The target is the ribonuclease P protein component from Stomatobaculum: MRRFPSIKDNCEFRQIYESGGTRADRNLVLYLCFRPAGDSRIGISASKKIGNSVVRHRVTRVLREIFRLHRHAFTSPCDLIFVVRKDGAKQDYRTLEASFLKLCRAQGILEEARC

The starting binder is an antibody Fv: VH: EVQLVQSGAEVKKPGESLKISCKGSGYNIEDASIGWVRQMPGKGLEWMGMIYPSTSTTYYSEKFKVQVTISADKSISTAYLQWSSLKASDTAMYYCARSHYDLSNALDYWGQGTLVTVSS VL: DIVMTQTPLSLSVTPGQPASISCRSSQSDPDGFIAFFLHWYLQKPGQSPQLLIYELSSRASGVPDRFSGSGSGTDFTLKISRVEAEDVGVYYCMQTVERPYTFGQGTKVEIK

Modelled complex:
């Protein structure tokens, strides 16, 4: 099964961190750069400070699944990096989804849920 | 272990040039940035600017933008702070410090400082 | 530029007593964003600054749990639950929300 595009190159990560728009809450930090065309891409940074490999793998899988379900609702193609905060690593799917969507709306790539 | 080692103290005259260095070790320099911080005698900390060694991208505080040049040579893990023409008012301690996105760009490791004295 | 304003600028504390340092941001923050980019440093006499607290409330490696950070909106606080002789020095808050990054003016903590 073909997976959705992801940010894999360390050079691309650095460029997004250097120049991307930034929003955060207690769970996540979002860095975002708009793309001129193509599919949106996700990168996830889950460092050792947030937990062991099991914790990091789980939160990464959760965020990738949330991206898969919502990426077609983005109003513009973009590169997104989510930095997982320690509190975010403990959260369930629905809490992470709420953070994901809130931060994306704050960056202007999702329309407001109502008027 | 992450370390930042700065070049030694300098005594200079007004109008002279100077380039001080900050060598990093114990981490991948392409994953972090180096900032420069000035502390004038008896005063607080002032962020001067930063560089991403991987791309040589620099950012300056407006106060320092025309007074100094920040550069790096990533092949030797070294960042530089440079004046083309020193003034007496440049007398200060200069720190380099590492920042990393994983700590929301907090300055987590600091060099030992380089004292620059500019007097006639 | 975001201006960070610390109060008090000087603090004299009896050993074993608590200390509290305030830091306020000049930028309005309706989304509570600044808190996640607020950091605290200690510069002990004759030393380089050292990171104490990052991201509002996370202690850096080796920092005792008597140090705590808190706050919301534009108002932030560093607390020392019991001041010890080794805690003397100048404390700085710093924002990394946007460039240029900025420090507060510093708060000198002394033992009386």
């Amino acid at each position: 099964m073909r997976r959705f595009p992801s940010i894999k190159d360390n050079c691309e990560f650095r460029q997004i961190y250097e120049s991307g728009g930034t929003r955060a809450d207690r769970n996540l930090v979002l860095y975002l750069c708009f793309r001129p065309a193509g599919d949106s891409r996700i990168g996830i940074s889950a460092s050792k400070k947030i937990g062991n490999s099991v914790v990091r793998h789980r939160v990464t899988r959760v965020l990738r699944e949330i991206f898969r379900l919502h990426r077609h609702a983005f109003t513009s193609p973009c590169d997104l990096i989510f930095v997982v905060r320690k509190d975010g690593a403990k959260q369930d799917y629905r809490t992470l989804e709420a953070s994901f969507l809130k931060l994306c709306r704050a960056q202007g790539i999702l329309e407001e849920a109502r008027c | 272990e992450v370390q930042l080692v700065q070049s030694g103290a300098e005594v200079k005259k007004p109008g002279e040039s100077l380039k001080i260095s900050c060598k990093g070790s114990g981490y991948n320099i392409e994953d972090a940035s180096i900032g420069w911080v000035r502390q004038m005698p008896g005063k607080g900390l002032e962020w001067m600017g930063m560089i991403y060694p991987s791309t040589s991208t620099t950012y300056y505080s407006e106060k320092f933008k025309v007074q100094v040049t920040i550069s790096a040579d990533k092949s030797i893990s070294t960042a530089y702070l440079q004046w083309s023409s020193l003034k007496a008012s440049d007398t200060a301690m200069y720190y380099c410090a590492r920042s990393h996105y994983d700590l929301s760009n907090a300055l987590d490791y600091w060099g030992q400082g380089t004292l620059v004295t500019v007097s006639s | 530029d975001i201006v960070m304003t610390q109060t008090p600028l000087s603090l004299s504390v009896t050993p074993g007593q608590p200390a509290s340092i305030s830091c306020r941001s000049s930028q309005s923050d309706p989304d509570g964003f600044i808190a996640f980019f607020l950091h605290w440093y200690l510069q002990k006499p004759g030393q380089s600054p050292q990171l104490l607290i990052y991201e509002l409330s996370s202690r850096a490696s080796g920092v005792p749990d008597r140090f705590s950070g808190s706050g919301s909106g534009t108002d932030f606080t560093l607390k020392i639950s019991r001041v010890e002789a080794e805690d003397v020095g100048v404390y700085y808050c710093m924002q990394t929300v946007e460039r240029p990054y900025t420090f507060g003016q510093g708060t000198k903590v002394e033992i009386k």

The site spans target helices (Arg14, Tyr17, Glu18, Lys49), strands (Thr22 to Asp25, Tyr31, Val83) and loops (Arg26, Ser47, Arg85). Numbering is sequential along each chain. All structures and binding outcomes here are computed predictions, with no experiment behind them.

## Heavy-chain Y101F

Does the Y101F mutant hold the target as well as the start? No, it is predicted to hold less well. Heavy-chain Tyr101 rests against target Tyr17 and Val83. The phenylalanine cannot be placed reliably, so contacts do not explain the cost of removing the hydroxyl.

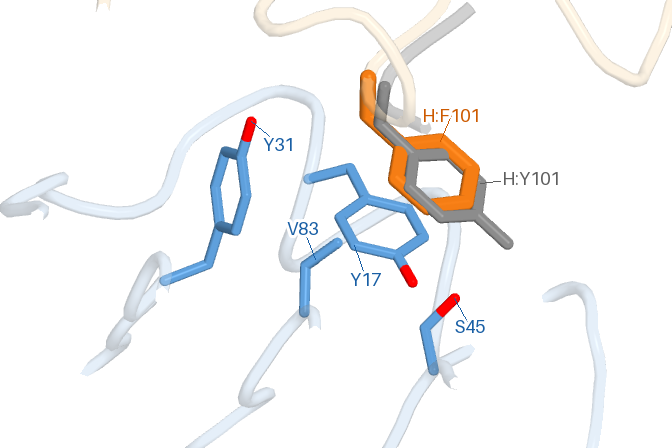
Heavy-chain Y101F is shown with the old side chain gray, the new one orange, and target Tyr17, Tyr31, Ser45 and Val83 blue. In every panel, a dashed line is a polar contact in that particular model; the text counts only contacts that most of the models share.

## Light-chain R99K

How does R99K affect binding? Predicted binding is essentially unchanged, and the start remains the running best. Light-chain Arg99 hydrogen-bonds to the backbone of target Glu18, whereas lysine only grazes that residue. The bond appears dispensable.

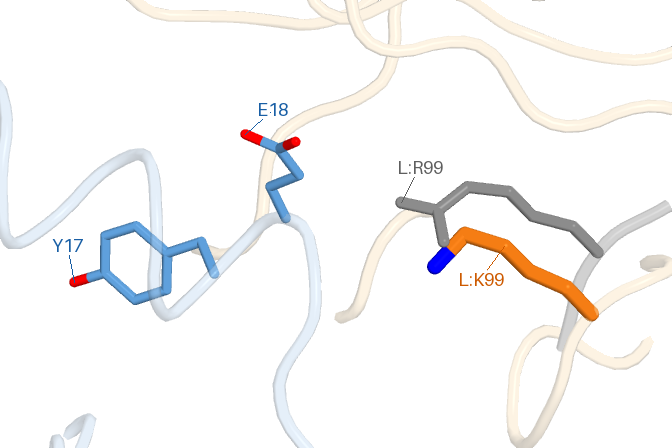
Light-chain R99K is shown with target Tyr17 and Glu18.

## Heavy-chain E30D

Could E30D cost the binder some grip? No, the modelled grip stays much as before, and the edit is not kept. The shorter aspartate retains a backbone hydrogen bond to target Arg14 but loses glutamate's packing and salt bridge there, suggesting that these add little.

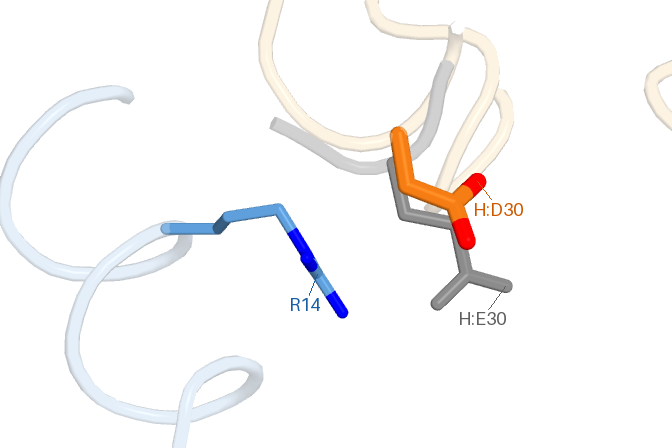
Heavy-chain E30D is shown with target Arg14.

## Heavy-chain N105W

Where does N105W stand against the running best? It is ahead in predicted binding and is carried forward. Heavy-chain Asn105, in CDR-H3, hardly reaches target Tyr31. Tryptophan hydrogen-bonds to it and lies against target Tyr17. Its large ring probably fills unused space, outweighing the lost contact between light-chain Phe33 and target Thr22.

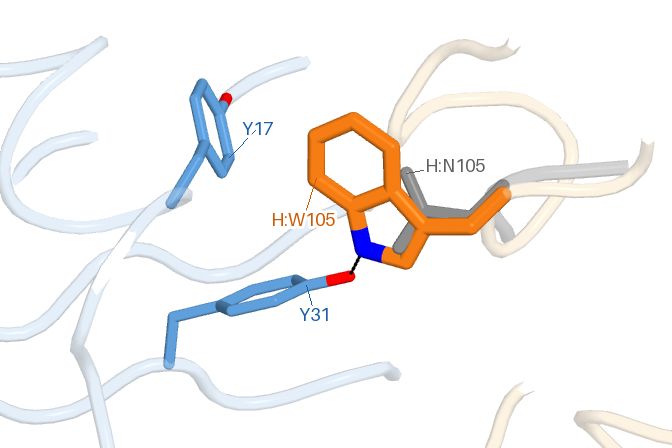
Heavy-chain N105W is shown with target Tyr17 and Tyr31.

## Heavy-chain Y101W and D102Y

With Y101W and D102Y, does the binder hold on as well as before? No, its predicted hold is far weaker. In the running best, heavy-chain Tyr101 adds a hydrogen bond with target Ser45 to its packing, while heavy-chain Asp102 bonds to target Ser47 and pairs with Lys49. Neither replacement is modelled with confidence. Added bulk or lost charge could be responsible.

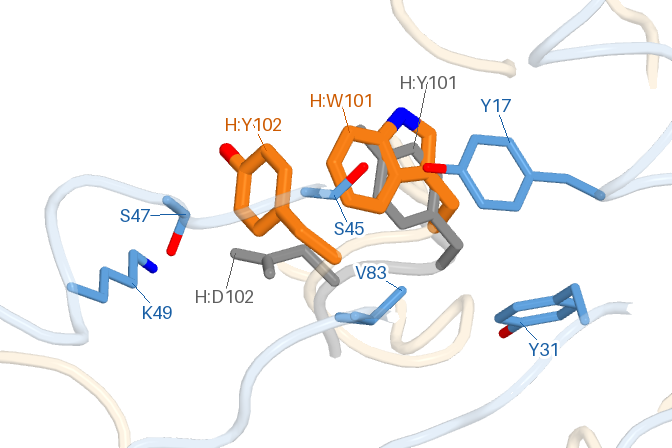
Heavy-chain Y101W and D102Y are shown with target Tyr17, Ser45, Ser47, Lys49 and Val83.

## Heavy-chain T55S and light-chain F36Y

What do T55S and F36Y do to binding? Predicted binding improves, and both are kept. Heavy-chain Ser55 preserves threonine's hydrogen bond to target Glu18 without its packing, and heavy-chain Ser54 loses contact with target Arg14. Light-chain Tyr36 still lies across target Ala24, Asp25, Arg26 and Arg85, adding a hydrogen bond to the Arg26 backbone. That bond may help, but the edits are not tested separately.

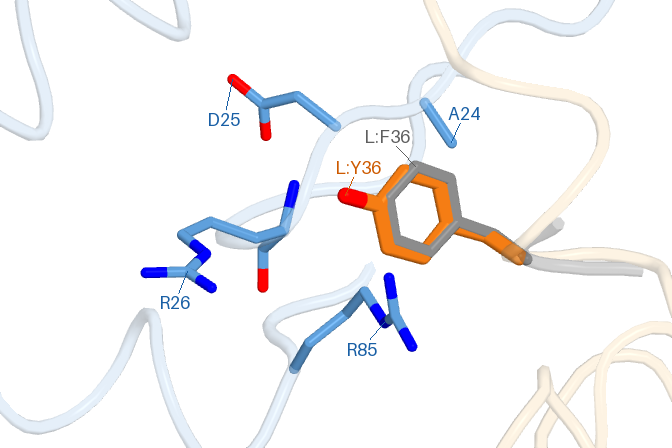
Light-chain F36Y is shown with target Ala24, Asp25, Arg26 and Arg85.

## Heavy-chain Y101T and light-chain E55W

Could Y101T with E55W loosen the grip? Yes, the computed grip loosens greatly. The edits remove the heavy-chain ring that meets target Tyr17, Val83 and Ser45, and the light-chain charge that pairs with target Arg85. Either loss could matter, and the positions of both new side chains are uncertain.

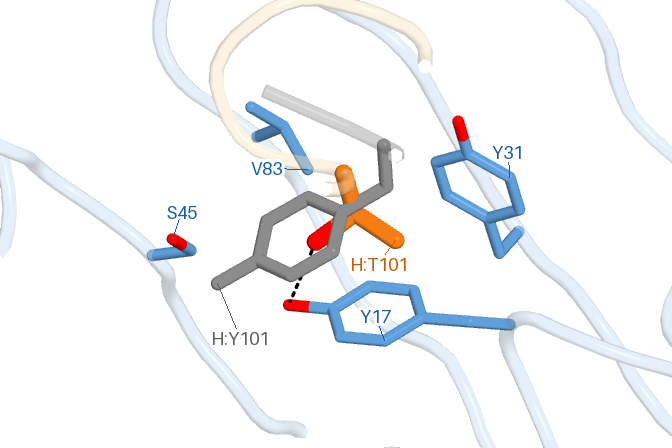
Heavy-chain Y101T is shown with target Tyr17, Tyr31, Ser45 and Val83.

## Heavy-chain Y101Q and light-chain F37T

Where does the mutant with Y101Q and F37T rank? It falls behind the running best in predicted binding. Heavy-chain Gln101 meets target Tyr17 and Tyr31 but gives up Val83 and Ser45, and neighbouring heavy-chain Asp102 loses its bond to target Ser47 and its packing against Lys49. Light-chain Thr37 only brushes target Ala24, where phenylalanine covers both Thr22 and Ala24. New contacts elsewhere apparently cannot replace the rings.

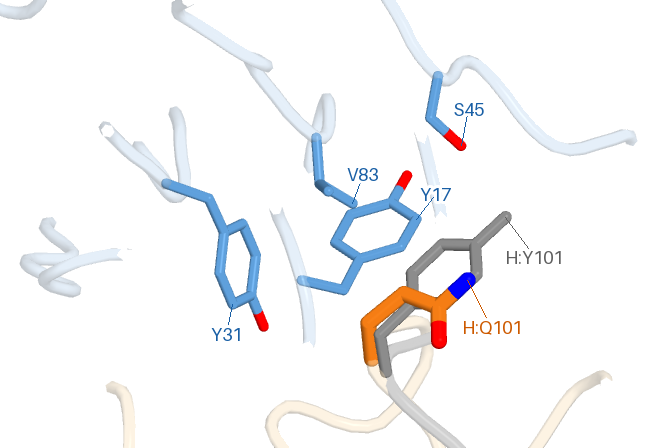
Heavy-chain Y101Q is shown with target Tyr17, Tyr31, Ser45 and Val83.

## Heavy-chain E30L and light-chain S58D

Does the binder hold on as well with E30L and S58D? Yes, it is predicted to hold even better, and both join the running best. Heavy-chain Glu30 by now offers target Arg14 only a backbone hydrogen bond; leucine keeps this and adds packing. Light-chain Ser58 has no lasting contact, whereas aspartate forms a salt bridge with target Arg85, to which light-chain Glu55 gains a backbone hydrogen bond.

Heavy-chain Tyr59 and Tyr101 lose their bonds to target Glu18 and Ser45, respectively. Closer engagement of either arginine may outweigh this, though neither edit can be credited alone.

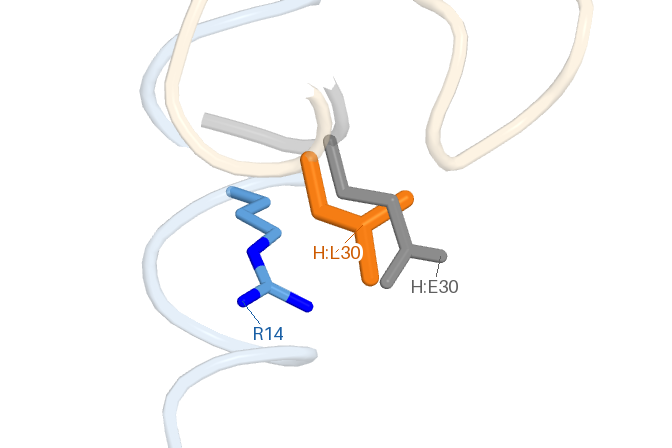
Heavy-chain E30L is shown with target Arg14.

## Light-chain D31K

What is the binding outcome of D31K? Predicted binding is severely impaired. Light-chain Asp31 only skims target Arg23 and Ala106, and lysine skims just Arg23, so direct contacts explain little. Elsewhere, target Arg85 loses its salt bridge with light-chain Asp58 and its backbone hydrogen bond with light-chain Glu55. A positive charge near this basic surface may shift the light chain.

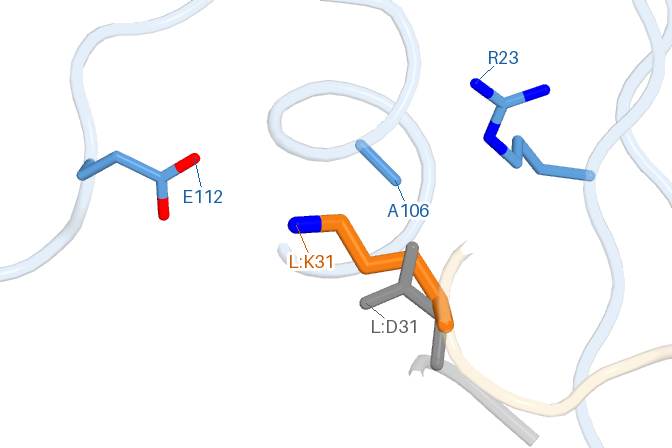
Light-chain D31K is shown with target Arg23, Ala106 and Glu112.

## Light-chain Y54Q and E55W

Could Y54Q and E55W cost some grip? Yes, the modelled grip loosens. Light-chain Tyr54, a framework residue, lightly touches target Lys49 and Lys86, while glutamine makes no stable contact. Light-chain Trp55 leans on target Val29 and Arg85 but lacks glutamate's salt bridge and backbone hydrogen bond. Heavy-chain Asp102 also loses its hydrogen bonds to target Ser47 and Lys49. The contacts gained seem a poor exchange for these polar ones.

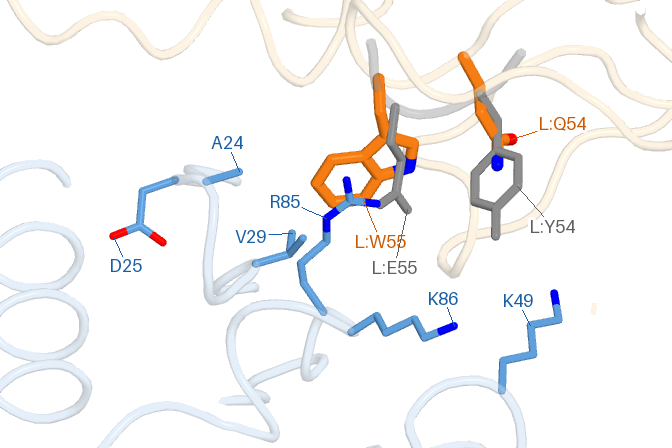
Light-chain Y54Q and E55W are shown with target Val29, Lys49, Arg85 and Lys86.

## Heavy-chain Y101F and light-chain Y36T

Where do Y101F and Y36T leave the binder? It is behind the running best in predicted binding. Heavy-chain Phe101 keeps the packing against target Tyr17 and Val83. Light-chain Thr36 touches target Ala24 and hydrogen-bonds to Arg85 but no longer covers Asp25 or Arg26. That smaller footprint may hurt, although Y101F is also unfavorable alone in the starting design.

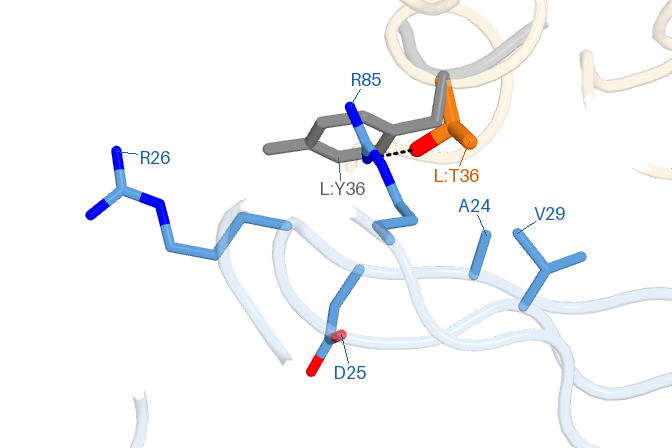
Light-chain Y36T is shown with target Ala24, Asp25, Arg26 and Arg85.

## Light-chain F33D

Does the F33D mutant hold on as well as before? No, it is expected to hold less well. Light-chain Phe33 lies against target Arg23 and Ala24. Aspartate keeps the Arg23 contact, adds a salt bridge to it, and swaps the Ala24 packing for a hydrogen bond to its backbone. These gains may not repay losing the ring and stripping water from a charge.

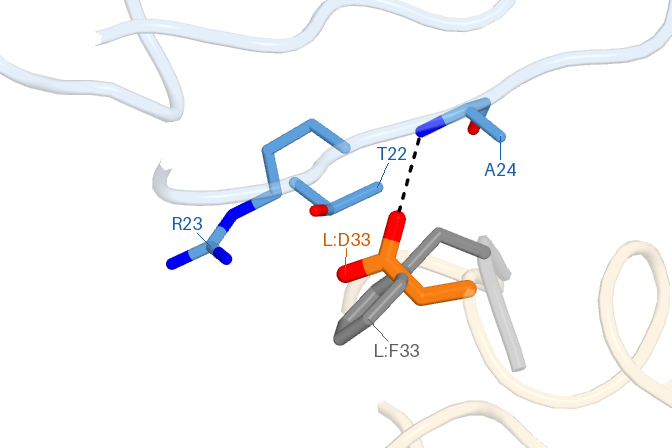
Light-chain F33D is shown with target Thr22, Arg23 and Ala24.

## Light-chain Y36Q

Could Y36Q weaken the grip? Yes, the predicted grip loosens sharply. Glutamine touches target Ala24 and Arg85 and hydrogen-bonds to the latter, but abandons Asp25 and Arg26. Target Arg85 also loses its salt bridge with light-chain Asp58 and its backbone hydrogen bond with light-chain Glu55. As with threonine, a polar contact seems no substitute for a broad ring.

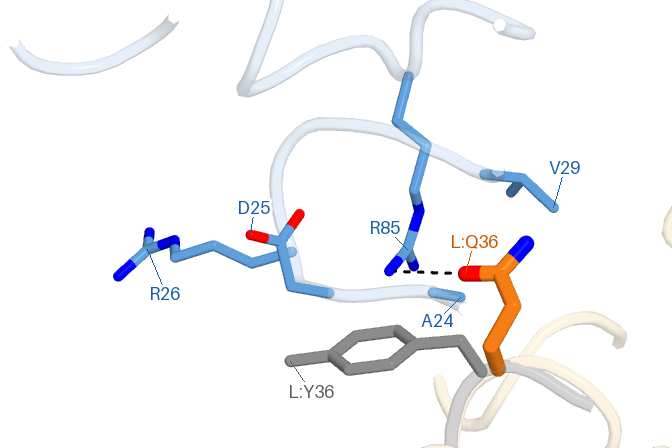
Light-chain Y36Q is shown with target Ala24, Asp25, Arg26 and Arg85.

## Heavy-chain D102T and light-chain Y54Q

How do D102T and Y54Q affect binding? Predicted binding is impaired. Heavy-chain Thr102 merely brushes target Ser45 and Val83, forfeiting aspartate's hydrogen bonds to Ser47 and Lys49 and its salt bridge with the lysine. Light-chain Gln54, like the tyrosine, makes only slight contact. The lost acid is a plausible cause, but Y54Q is never tested alone.

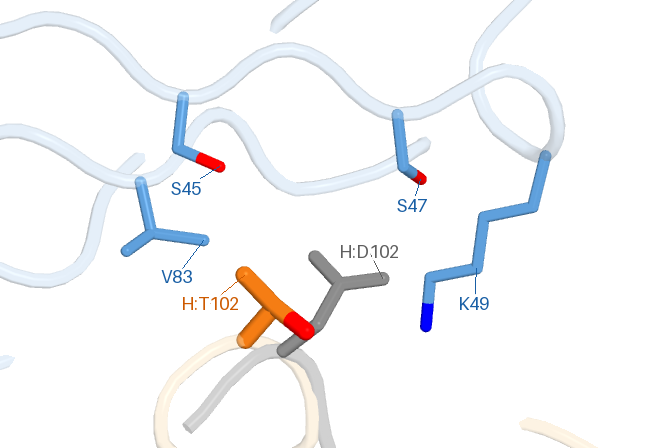
Heavy-chain D102T is shown with target Ser45, Ser47, Lys49 and Val83.

## Heavy-chain W105Y

Where does W105Y stand against the running best? It is far behind in predicted binding. Heavy-chain Trp105 presses against target Tyr17 and hydrogen-bonds to Tyr31. Tyrosine instead bonds to the Tyr17 backbone and rests on Tyr31, while heavy-chain Tyr59 regains its bond to target Glu18. Tryptophan's shape probably fits better, though the contacts do not explain so large a drop.

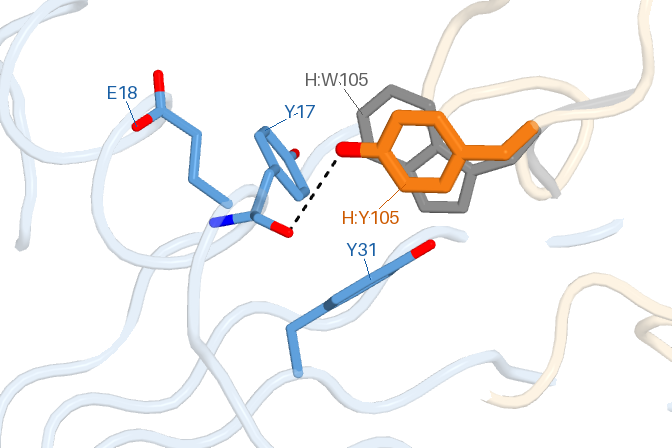
Heavy-chain W105Y is shown with target Tyr17, Glu18 and Tyr31.

## What the target wants

The overall best carries heavy-chain E30L, T55S and N105W with light-chain F36Y and S58D, and is predicted to bind far better than the start, with a confidently modelled interface.

Its sequence is: VH: EVQLVQSGAEVKKPGESLKISCKGSGYNILDASIGWVRQMPGKGLEWMGMIYPSSSTTYYSEKFKVQVTISADKSISTAYLQWSSLKASDTAMYYCARSHYDLSWALDYWGQGTLVTVSS VL: DIVMTQTPLSLSVTPGQPASISCRSSQSDPDGFIAYFLHWYLQKPGQSPQLLIYELSDRASGVPDRFSGSGSGTDFTLKISRVEAEDVGVYYCMQTVERPYTFGQGTKVEIK

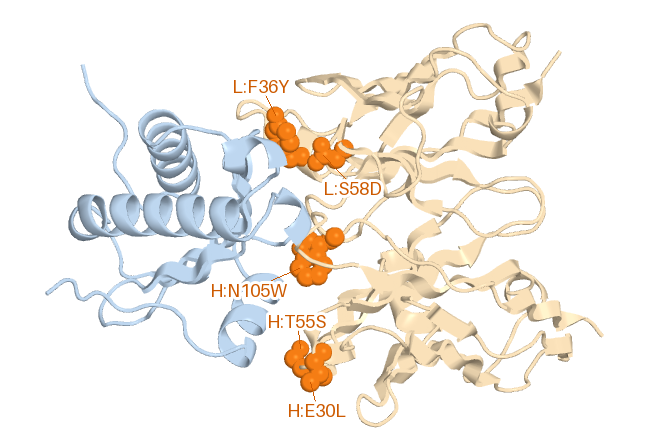
The final complex shows the target pale blue and the binder pale orange, with side chains that differ from the start as orange spheres.

The predictions favor an aromatic centre: heavy-chain Tyr101 and Trp105 around target Tyr17, Tyr31 and Val83, and light-chain Phe33, Tyr36 and Phe37 along target Thr22 to Arg26. They also favor acids facing the target's basic residues, with heavy-chain Asp102 at Lys49, light-chain Glu55 and Asp58 at Arg85, and the unvaried heavy-chain Asp31 at Arg14. Support for several of these positions comes only from paired edits, as it does for heavy-chain Leu30 against target Arg14 and heavy-chain Ser55 at target Glu18.

Conservative edits at heavy-chain position 30 and light-chain position 99 appear tolerated. The predictions argue against lysine at light-chain position 31, removing the acids that face target Lys49 and Arg85, and trading interface rings for smaller polar side chains, even when new hydrogen bonds form. At heavy-chain positions 101 and 105, even the other aromatics tried fare worse.